User: A phenylalanine on a loop between helices marks this site on DNA polymerase III subunit delta from Anaerococcus sp. How does the starting antibody Fv meet it?

Target, possibly a single domain: DEIVTAEDVKDQLNEILNLNIFNLTDALSTKDGKRSIEVYETMRKSGEDLFMIYHMIIRQVRNLIGIKSLGSRGFNDSFMQKALGISPFELRKVKGFARNFSLEELFSLHDTLFDMEVRQKSGSFDMDLEIKILIGKIIK

Starting Fv: VH: QVQLQESGPGLVKPSETLSLTCAVSGYSISSGDYWGWIRQPPGKGLEWIGSINFRGSAVYNPSLKSRVTISVDTSKNQFSLKLSSVTAADTAVYYCAGLDFAEPGFGNWGQGTLVTVSS VL: QSVLTQPPSVSAAPGQKVTISCSGSSSDFDSLYVSWYQQLPGTAPKKLIYDNSKRPSGIPDRFSGSKSGTSATLGITGLQTGDEADYYCGTPDLGGGYVFGGGTKLEIK

Backbone model:
Amino acid sequence: DEIVTAEDVKDQLNEILNLNIFNLTDALSTKDGKRSIEVYETMRKSGEDLFMIYHMIIRQVRNLIGIKSLGSRGFNDSFMQKALGISPFELRKVKGFARNFSLEELFSLHDTLFDMEVRQKSGSFDMDLEIKILIGKIIK
Amino acid sequence: QVQLQESGPGLVKPSETLSLTCAVSGYSISSGDYWGWIRQPPGKGLEWIGSINFRGSAVYNPSLKSRVTISVDTSKNQFSLKLSSVTAADTAVYYCAGLDFAEPGFGNWGQGTLVTVSS
Amino acid sequence: QSVLTQPPSVSAAPGQKVTISCSGSSSDFDSLYVSWYQQLPGTAPKKLIYDNSKRPSGIPDRFSGSKSGTSATLGITGLQTGDEADYYCGTPDLGGGYVFGGGTKLEIK
Repeated sequence: DEIVTAEDVKDQLNEILNLNIFNLTDALSTKDGKRSIEVYETMRKSGEDLFMIYHMIIRQVRNLIGIKSLGSRGFNDSFMQKALGISPFELRKVKGFARNFSLEELFSLHDTLFDMEVRQKSGSFDMDLEIKILIGKIIK
Repeated sequence: QVQLQESGPGLVKPSETLSLTCAVSGYSISSGDYWGWIRQPPGKGLEWIGSINFRGSAVYNPSLKSRVTISVDTSKNQFSLKLSSVTAADTAVYYCAGLDFAEPGFGNWGQGTLVTVSS
Repeated sequence: QSVLTQPPSVSAAPGQKVTISCSGSSSDFDSLYVSWYQQLPGTAPKKLIYDNSKRPSGIPDRFSGSKSGTSATLGITGLQTGDEADYYCGTPDLGGGYVFGGGTKLEIK
């Protein structure tokens, strides 16, 4: 039931919503500040679920960490696709994006994202503001 | 540009602990993916000892695992090897080297340091 | 832990070509990229090949690599006296570690 074409995935997740999320994570992963802000603001105007945006960002950070960890040790693309649960197309993109980040940077981002989740459950928390701050941290 | 340099005592007595440090210059240890120790007994082949990332996550050669500890000190830009309970079989040239996902396999090797285990 | 088997030595004349084999002991070899290392006498190893067949910057194209089934091959053409060295293959293993082959001494006669 999760084995679908690329077109089916777009349809299942709402074409505009799904494309905007990937546009955001791609822009973040290339450190394109202007595009990152433009895509995020478009998603905000469309009423996108901020928790979904958060989960897609942390997923991308985890994939980047995984590529650097497994790839550096010499595991091949097929192994990494299975271990990370991503398609050949996504793996090729993330491998390219991984060149833009150090492991230190990625773990710092992951720690920030985890802290956001913890604080979100503990009261006064503005997810929109926190995501904007995170975007600034990624693209700097 | 990136340089790795091993340092430590060249002579260690049997049953004692071999302790080496790899100083990394021209590059932050936290910018790399993994950092490894490899040894080579005189006239023999290369043996991987273990590898570590900047957060201290290490993997070890199973044949040495009970005796080996690798650690990292990011503030000094160094990583270290300790091999306990050494015997003459641990006499070798010890190398440090880096691993990077863009060009996997060990690159940026240090020059190596001979450690002799002798009574 | 997997084992990588190499011939102990090979020899050839200057200008000739040679191949050095590296055989993996387990079926996991298909999931692993092979690297090749050159160790000139008295020096640290240097990476010649990564990802089975790719060359780092500065490695001339007369060094080539390939992998098929449970075997990988380093090819060296236009042999020069400066190529006289020990050559090692290397891979990760599924236990999370790394393995070197036993090494092959190349003699240029």

Expert: The structures are models, so every effect on binding is predicted rather than measured. Numbering runs sequentially along each chain.

That phenylalanine is target F75, and the light chain gathers around its loop, making backbone hydrogen bonds to target G74 and N76. The heavy chain covers the neighbouring helices: its F101 lies against target I67, K68, G71, S72, A98 and R99, its F54 meets target L103, E104 and F107, and its D33 pairs with target K68.

User: What does light-chain Y33R do in CDR-L1?

Expert: Predicted affinity decreases sharply. The tyrosine rests against target G74, F75 and N76, with a backbone hydrogen bond to G74. The arginine design cannot be placed reliably, so its contacts are unknown, but the loop may prefer a flat ring to a flexible, charged side chain. The starting design remains the running best.

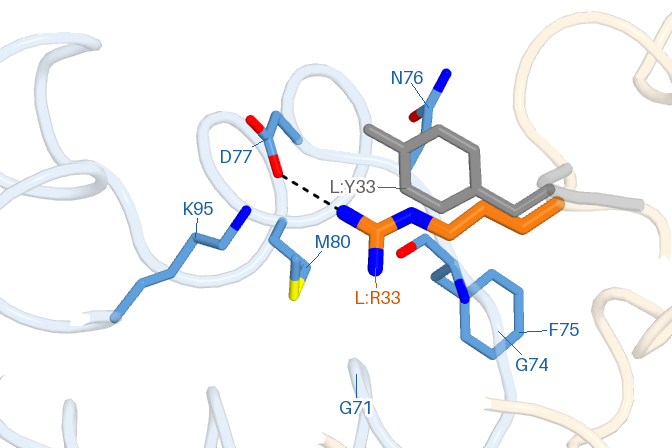
Light-chain Y33R, with the old side chain gray, the new one orange, and target residues including G74, F75 and N76 blue. The close-ups each come from a single predicted structure, whose polar contacts are dashed; the text follows the consensus of the predictions, so the two can differ.

User: And heavy-chain D33T+F101W, in CDR-H1 and CDR-H3?

Expert: This design ranks lower and is set aside. Threonine hydrogen-bonds to target S72 and reaches L103, but gives up the salt bridge to K68. Tryptophan, though larger than phenylalanine, loses target I67, G71 and R99. Either loss could outweigh the gains, which include heavy-chain L99 meeting target R73.

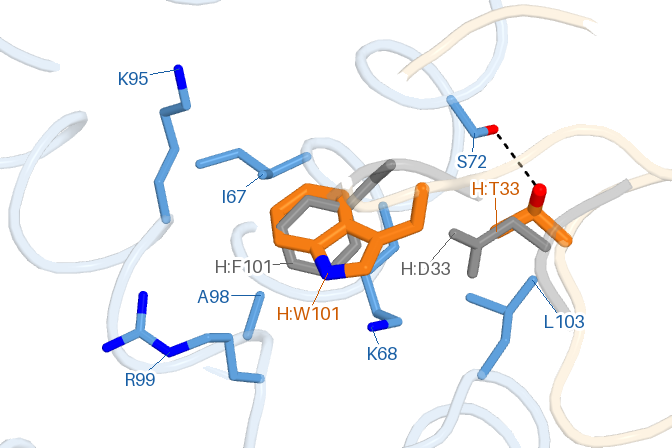
Heavy-chain D33T+F101W with target K68, S72, A98 and L103.

User: What about heavy-chain Y34L+L99Q, in the same loops?

Expert: The pair is predicted to bind more tightly and becomes the running best. Leucine keeps the tyrosine's contact with target R73 but drops S69, while heavy-chain position 99 only grazes the target before and after. Heavy-chain P104 shifts from target S72 to G74. The loops may settle more comfortably, though neither substitution can be credited alone.

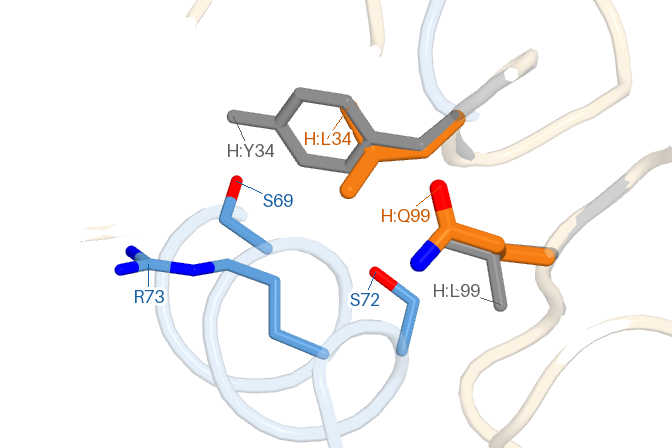
Heavy-chain Y34L+L99Q beside target S69, S72 and R73.

User: How does light-chain S31A fare in CDR-L1?

Expert: It ranks about the same, so serine stays. Both residues touch target F79 and form a backbone hydrogen bond with N76, suggesting that the hydroxyl adds little.

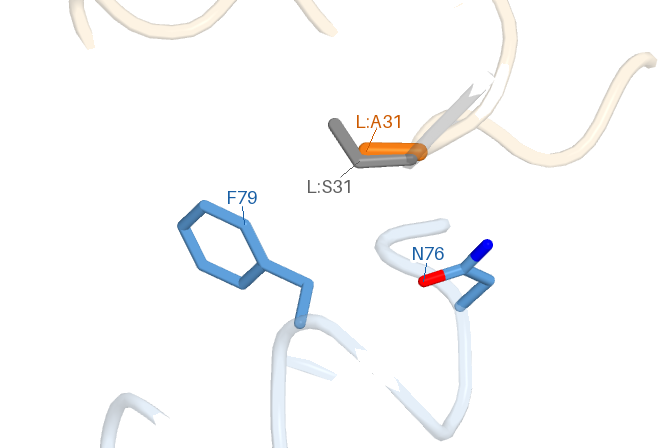
Light-chain S31A next to target N76 and F79.

User: What happens with light-chain P92G in CDR-L3?

Expert: Predicted affinity increases, and glycine is carried forward. Proline lies against target R73, G74 and F75, whereas glycine merely brushes R73. Heavy-chain L34 gains target S72, and heavy-chain P104 loses target G74. The contacts don't readily explain the gain; removing the rigid ring may let the loop relax.

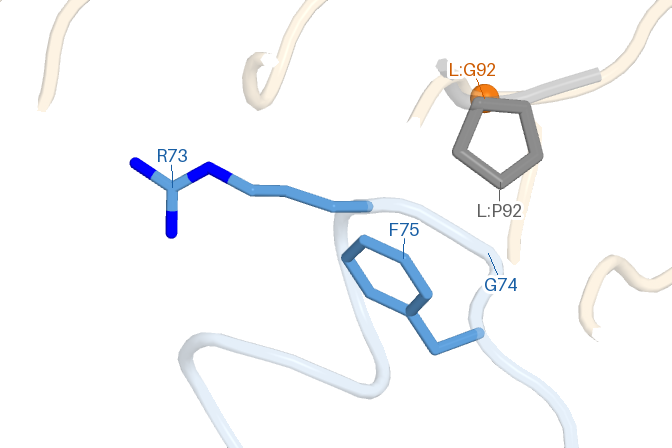
Light-chain P92G with target R73, G74 and F75.

User: And heavy-chain N53D in CDR-H2?

Expert: It ranks higher and joins the running best. Asparagine only skims target L103, and aspartate has no persistent target contact. A longer-range attraction to the site's lysines and arginines is possible, but no direct interaction accounts for the result.

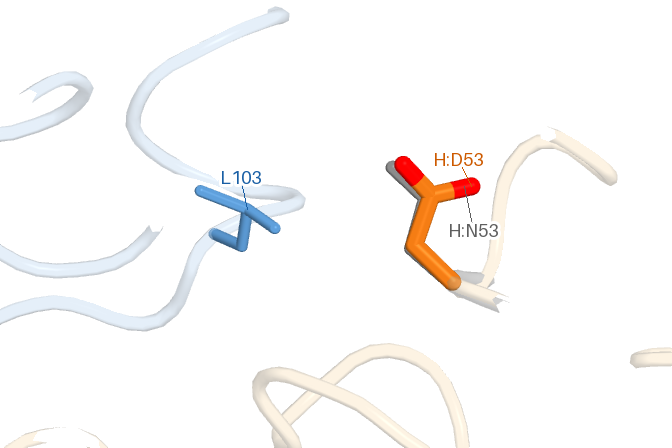
Heavy-chain N53D shown with target L103.

User: What comes of heavy-chain L34W + light-chain L94I?

Expert: This design is predicted to bind far more weakly and is dropped. Tryptophan keeps target R73 but loses the leucine's contact with S72. In CDR-L3, isoleucine touches target F75 just as leucine does. The bulky indole may fit poorly against the helix, although this pair alone cannot show that.

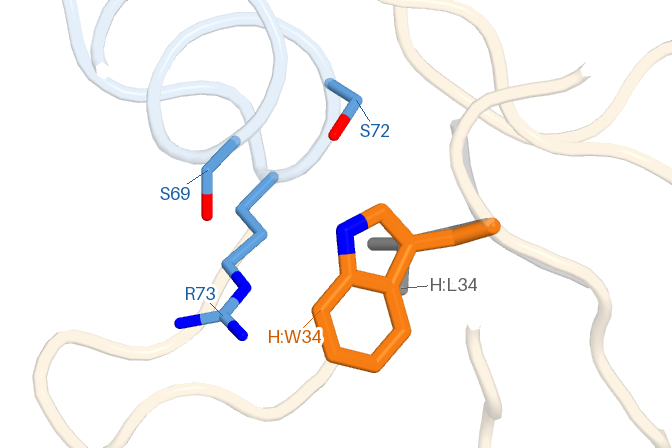
Heavy-chain L34W near target S69, S72 and R73.

User: How about light-chain L32S in CDR-L1?

Expert: Predicted affinity is essentially unchanged, and leucine stays. Serine makes only glancing contact where leucine leans on target F75, and light-chain L94 also loses F75. Those hydrophobic contacts seem to be dispensable.

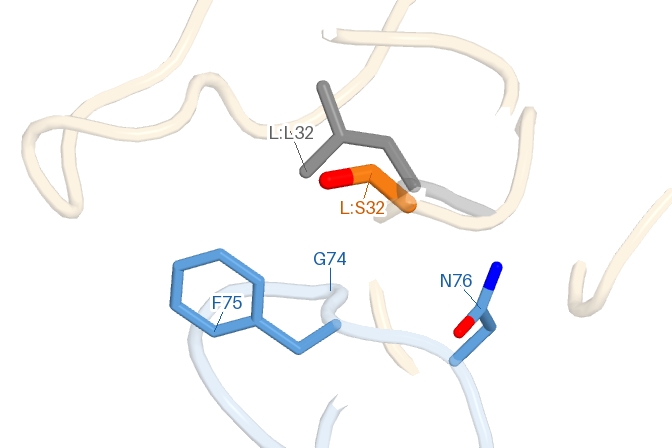
Light-chain L32S beside target G74, F75 and N76.

User: What does heavy-chain L34I do?

Expert: It ranks far worse, so leucine is retained. Both isomers touch target S72 and R73, and light-chain L94 even gains target F79, so the contacts leave the drop unexplained. Isoleucine branches closer to the backbone, which might strain CDR-H1.

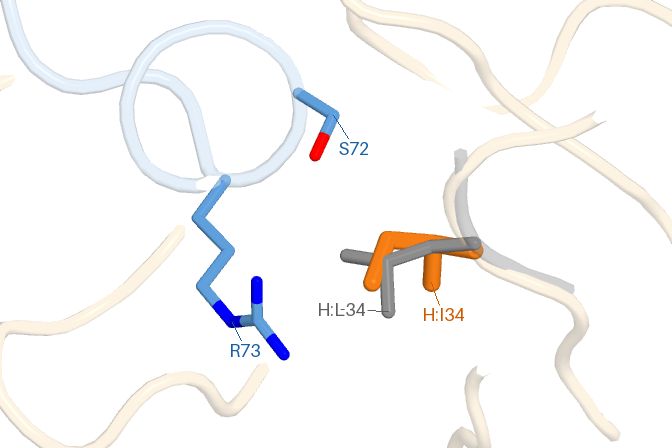
Heavy-chain L34I with target S72 and R73.

User: And heavy-chain F101R + light-chain L94F?

Expert: Predicted affinity decreases greatly, and neither is kept. In the running best, heavy-chain F101 sits between the target's helices and light-chain L94 touches target F75. The new design yields no trustworthy arrangement. Arginine near target K68 and R99 could be repelled, but the larger light-chain residue may also contribute.

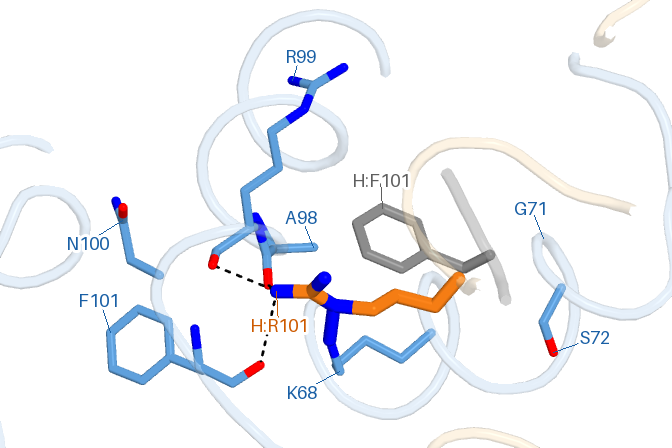
Heavy-chain F101R with target K68, G71, S72, A98 and R99.

User: What about heavy-chain D33S + light-chain L32F?

Expert: The pair is predicted to bind worse and is discarded. Serine loses the salt bridge to target K68 and hardly reaches the surface. Phenylalanine adds target G74 to the leucine's F75 contact, while light-chain Y33 and L94 both lose F75. Both designs lacking heavy-chain D33 rank lower, which implicates the salt bridge without isolating it.

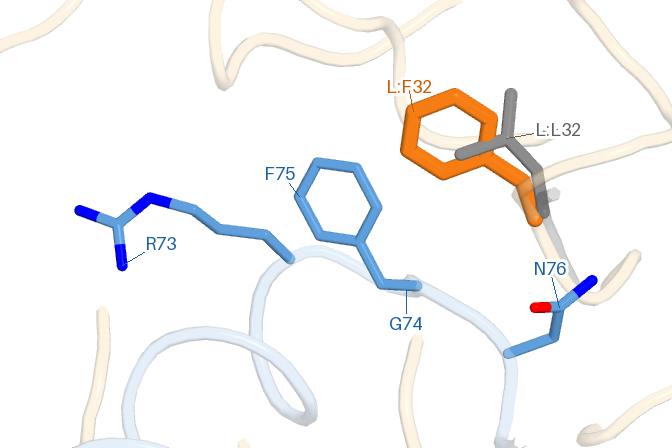
Light-chain L32F alongside target G74, F75 and N76.

User: How does light-chain L94I do alone?

Expert: It ranks level with the running best and is not adopted. Either side chain touches target F75. This points to heavy-chain L34W as the likely cause of the large drop when the two are combined.

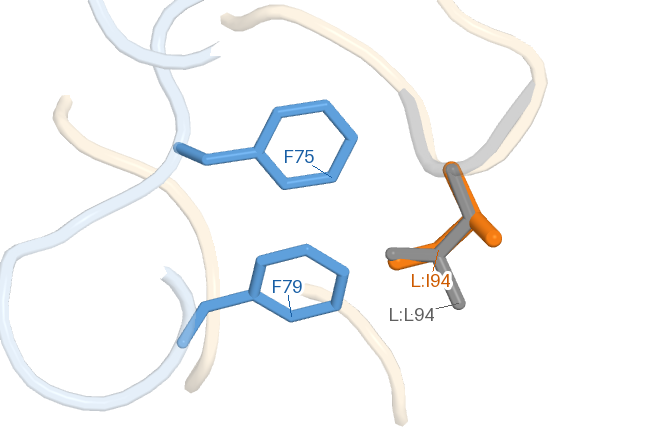
Light-chain L94I near target F75 and F79.

User: What happens with light-chain Y33W+D93N?

Expert: The design is predicted to bind about as well, leaving the running best unchanged. Tryptophan keeps the backbone hydrogen bond to target G74 and the contact with N76. It trades the tyrosine's hydrogen bonds to target D77 for one to the F75 backbone, and lies against G74 and D77 instead of F75. Position 93 in CDR-L3 stays peripheral, and heavy-chain F101 gains target K95. Another aromatic ring apparently suits this loop.

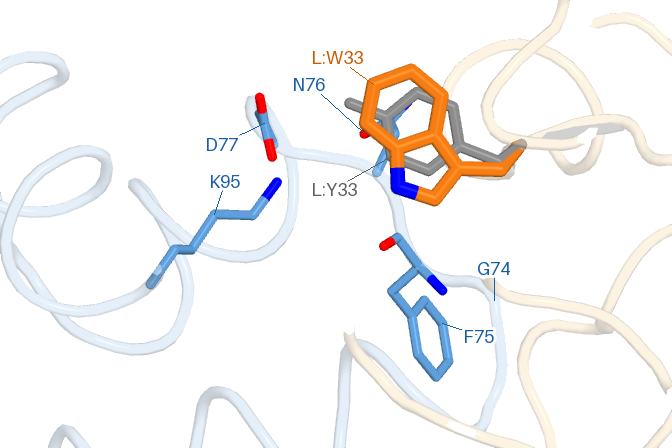
Light-chain Y33W with target G74, F75, N76 and D77.

User: And heavy-chain S30N + light-chain G92E?

Expert: This ranks far lower and is left behind. The serine, in CDR-H1, hydrogen-bonds to target E104, and the glycine just grazes target R73. With both replaced, the model finds no dependable placement. Asparagine might disturb that bond, or glutamate might crowd CDR-L3; the effects cannot be separated.

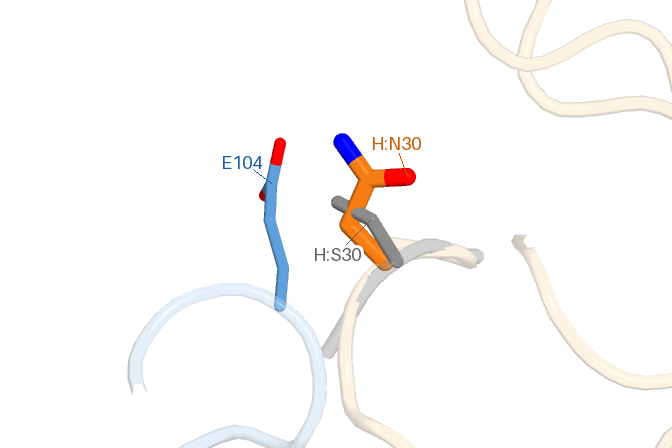
Heavy-chain S30N, laid onto the earlier design's pose, with target E104.

User: What does light-chain S31N do?

Expert: Predicted affinity holds steady, and serine remains. Asparagine preserves the backbone hydrogen bond to target N76 and the contact with F79. As with alanine, the backbone appears to matter more than the side chain.

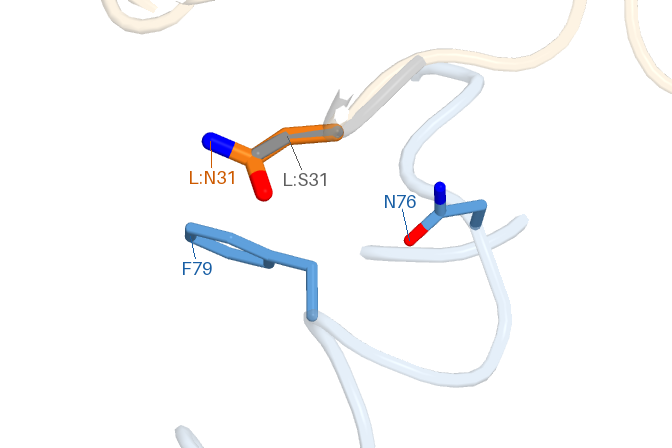
Light-chain S31N beside target N76 and F79.

User: How about heavy-chain F54A + light-chain G96Q?

Expert: The pair is predicted to bind much more weakly and is not kept. In CDR-H2, phenylalanine covers target L103, E104 and F107, while alanine scarcely reaches E104. In CDR-L3, glutamine loses the glycine's faint contact with target R73. Heavy-chain R55 gains a salt bridge to target D111 and light-chain L94 reaches target F79, without compensating. Uncovering the hydrophobic patch is a plausible cause, though glutamine may share the blame.

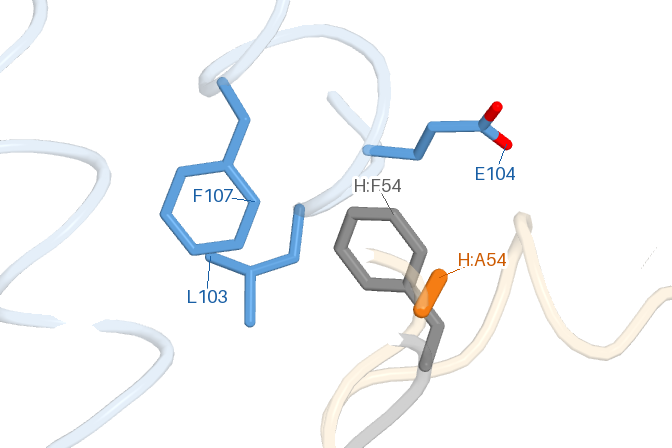
Heavy-chain F54A with target L103, E104 and F107.

User: And heavy-chain F101D?

Expert: It ranks worse, so phenylalanine stays. Aspartate forms a salt bridge with target K68 and still touches G71, but loses I67, S72, A98 and R99. A charge pair seems unable to replace the ring's broad packing.

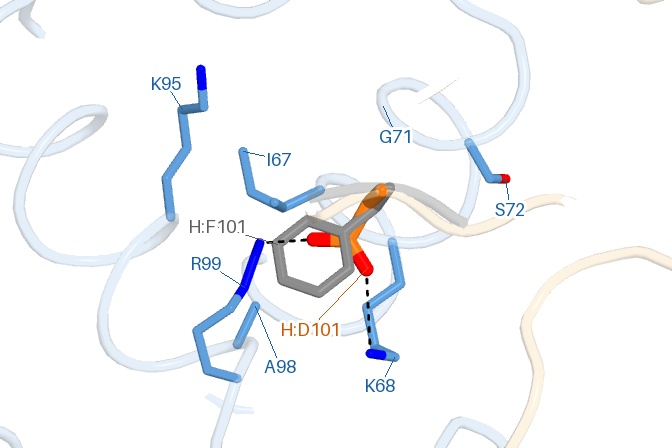
Heavy-chain F101D among target I67, K68, G71, S72, A98 and R99.

User: Which design is best overall?

Expert: The one with heavy-chain Y34L+N53D+L99Q and light-chain P92G. It ranks far higher than the start, and its interface is modelled with confidence.

Final Fv: VH: QVQLQESGPGLVKPSETLSLTCAVSGYSISSGDLWGWIRQPPGKGLEWIGSIDFRGSAVYNPSLKSRVTISVDTSKNQFSLKLSSVTAADTAVYYCAGQDFAEPGFGNWGQGTLVTVSS VL: QSVLTQPPSVSAAPGQKVTISCSGSSSDFDSLYVSWYQQLPGTAPKKLIYDNSKRPSGIPDRFSGSKSGTSATLGITGLQTGDEADYYCGTGDLGGGYVFGGGTKLEIK

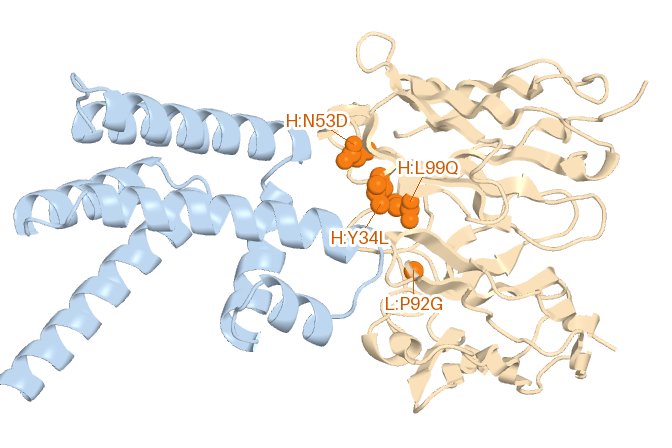
The whole final complex, with the target pale blue, the binder pale orange and side chains that differ from the start as orange spheres.

User: What does this target want from a binder?

Expert: On the helices, the predictions favor phenylalanine at heavy-chain 101, spanning target K68 and A98, and leucine at heavy-chain 34, against target S72 and R73. Paired substitutions also suggest keeping heavy-chain F54 on target L103 and F107, and heavy-chain D33 opposite target K68.

Along the target's F75 loop, they favor backbone hydrogen bonds, an aromatic ring at light-chain 33 and glycine at light-chain 92. Light-chain 31, 32 and 94 tolerate some variation. Aspartate is favored at heavy-chain 53 despite lacking steady contact, while heavy-chain Q99 is supported only together with L34.

The predictions argue against charge at heavy-chain 101, arginine at light-chain 33, and isoleucine or probably tryptophan at heavy-chain 34. Side-chain shape appears to matter more here than added bulk or an extra salt bridge.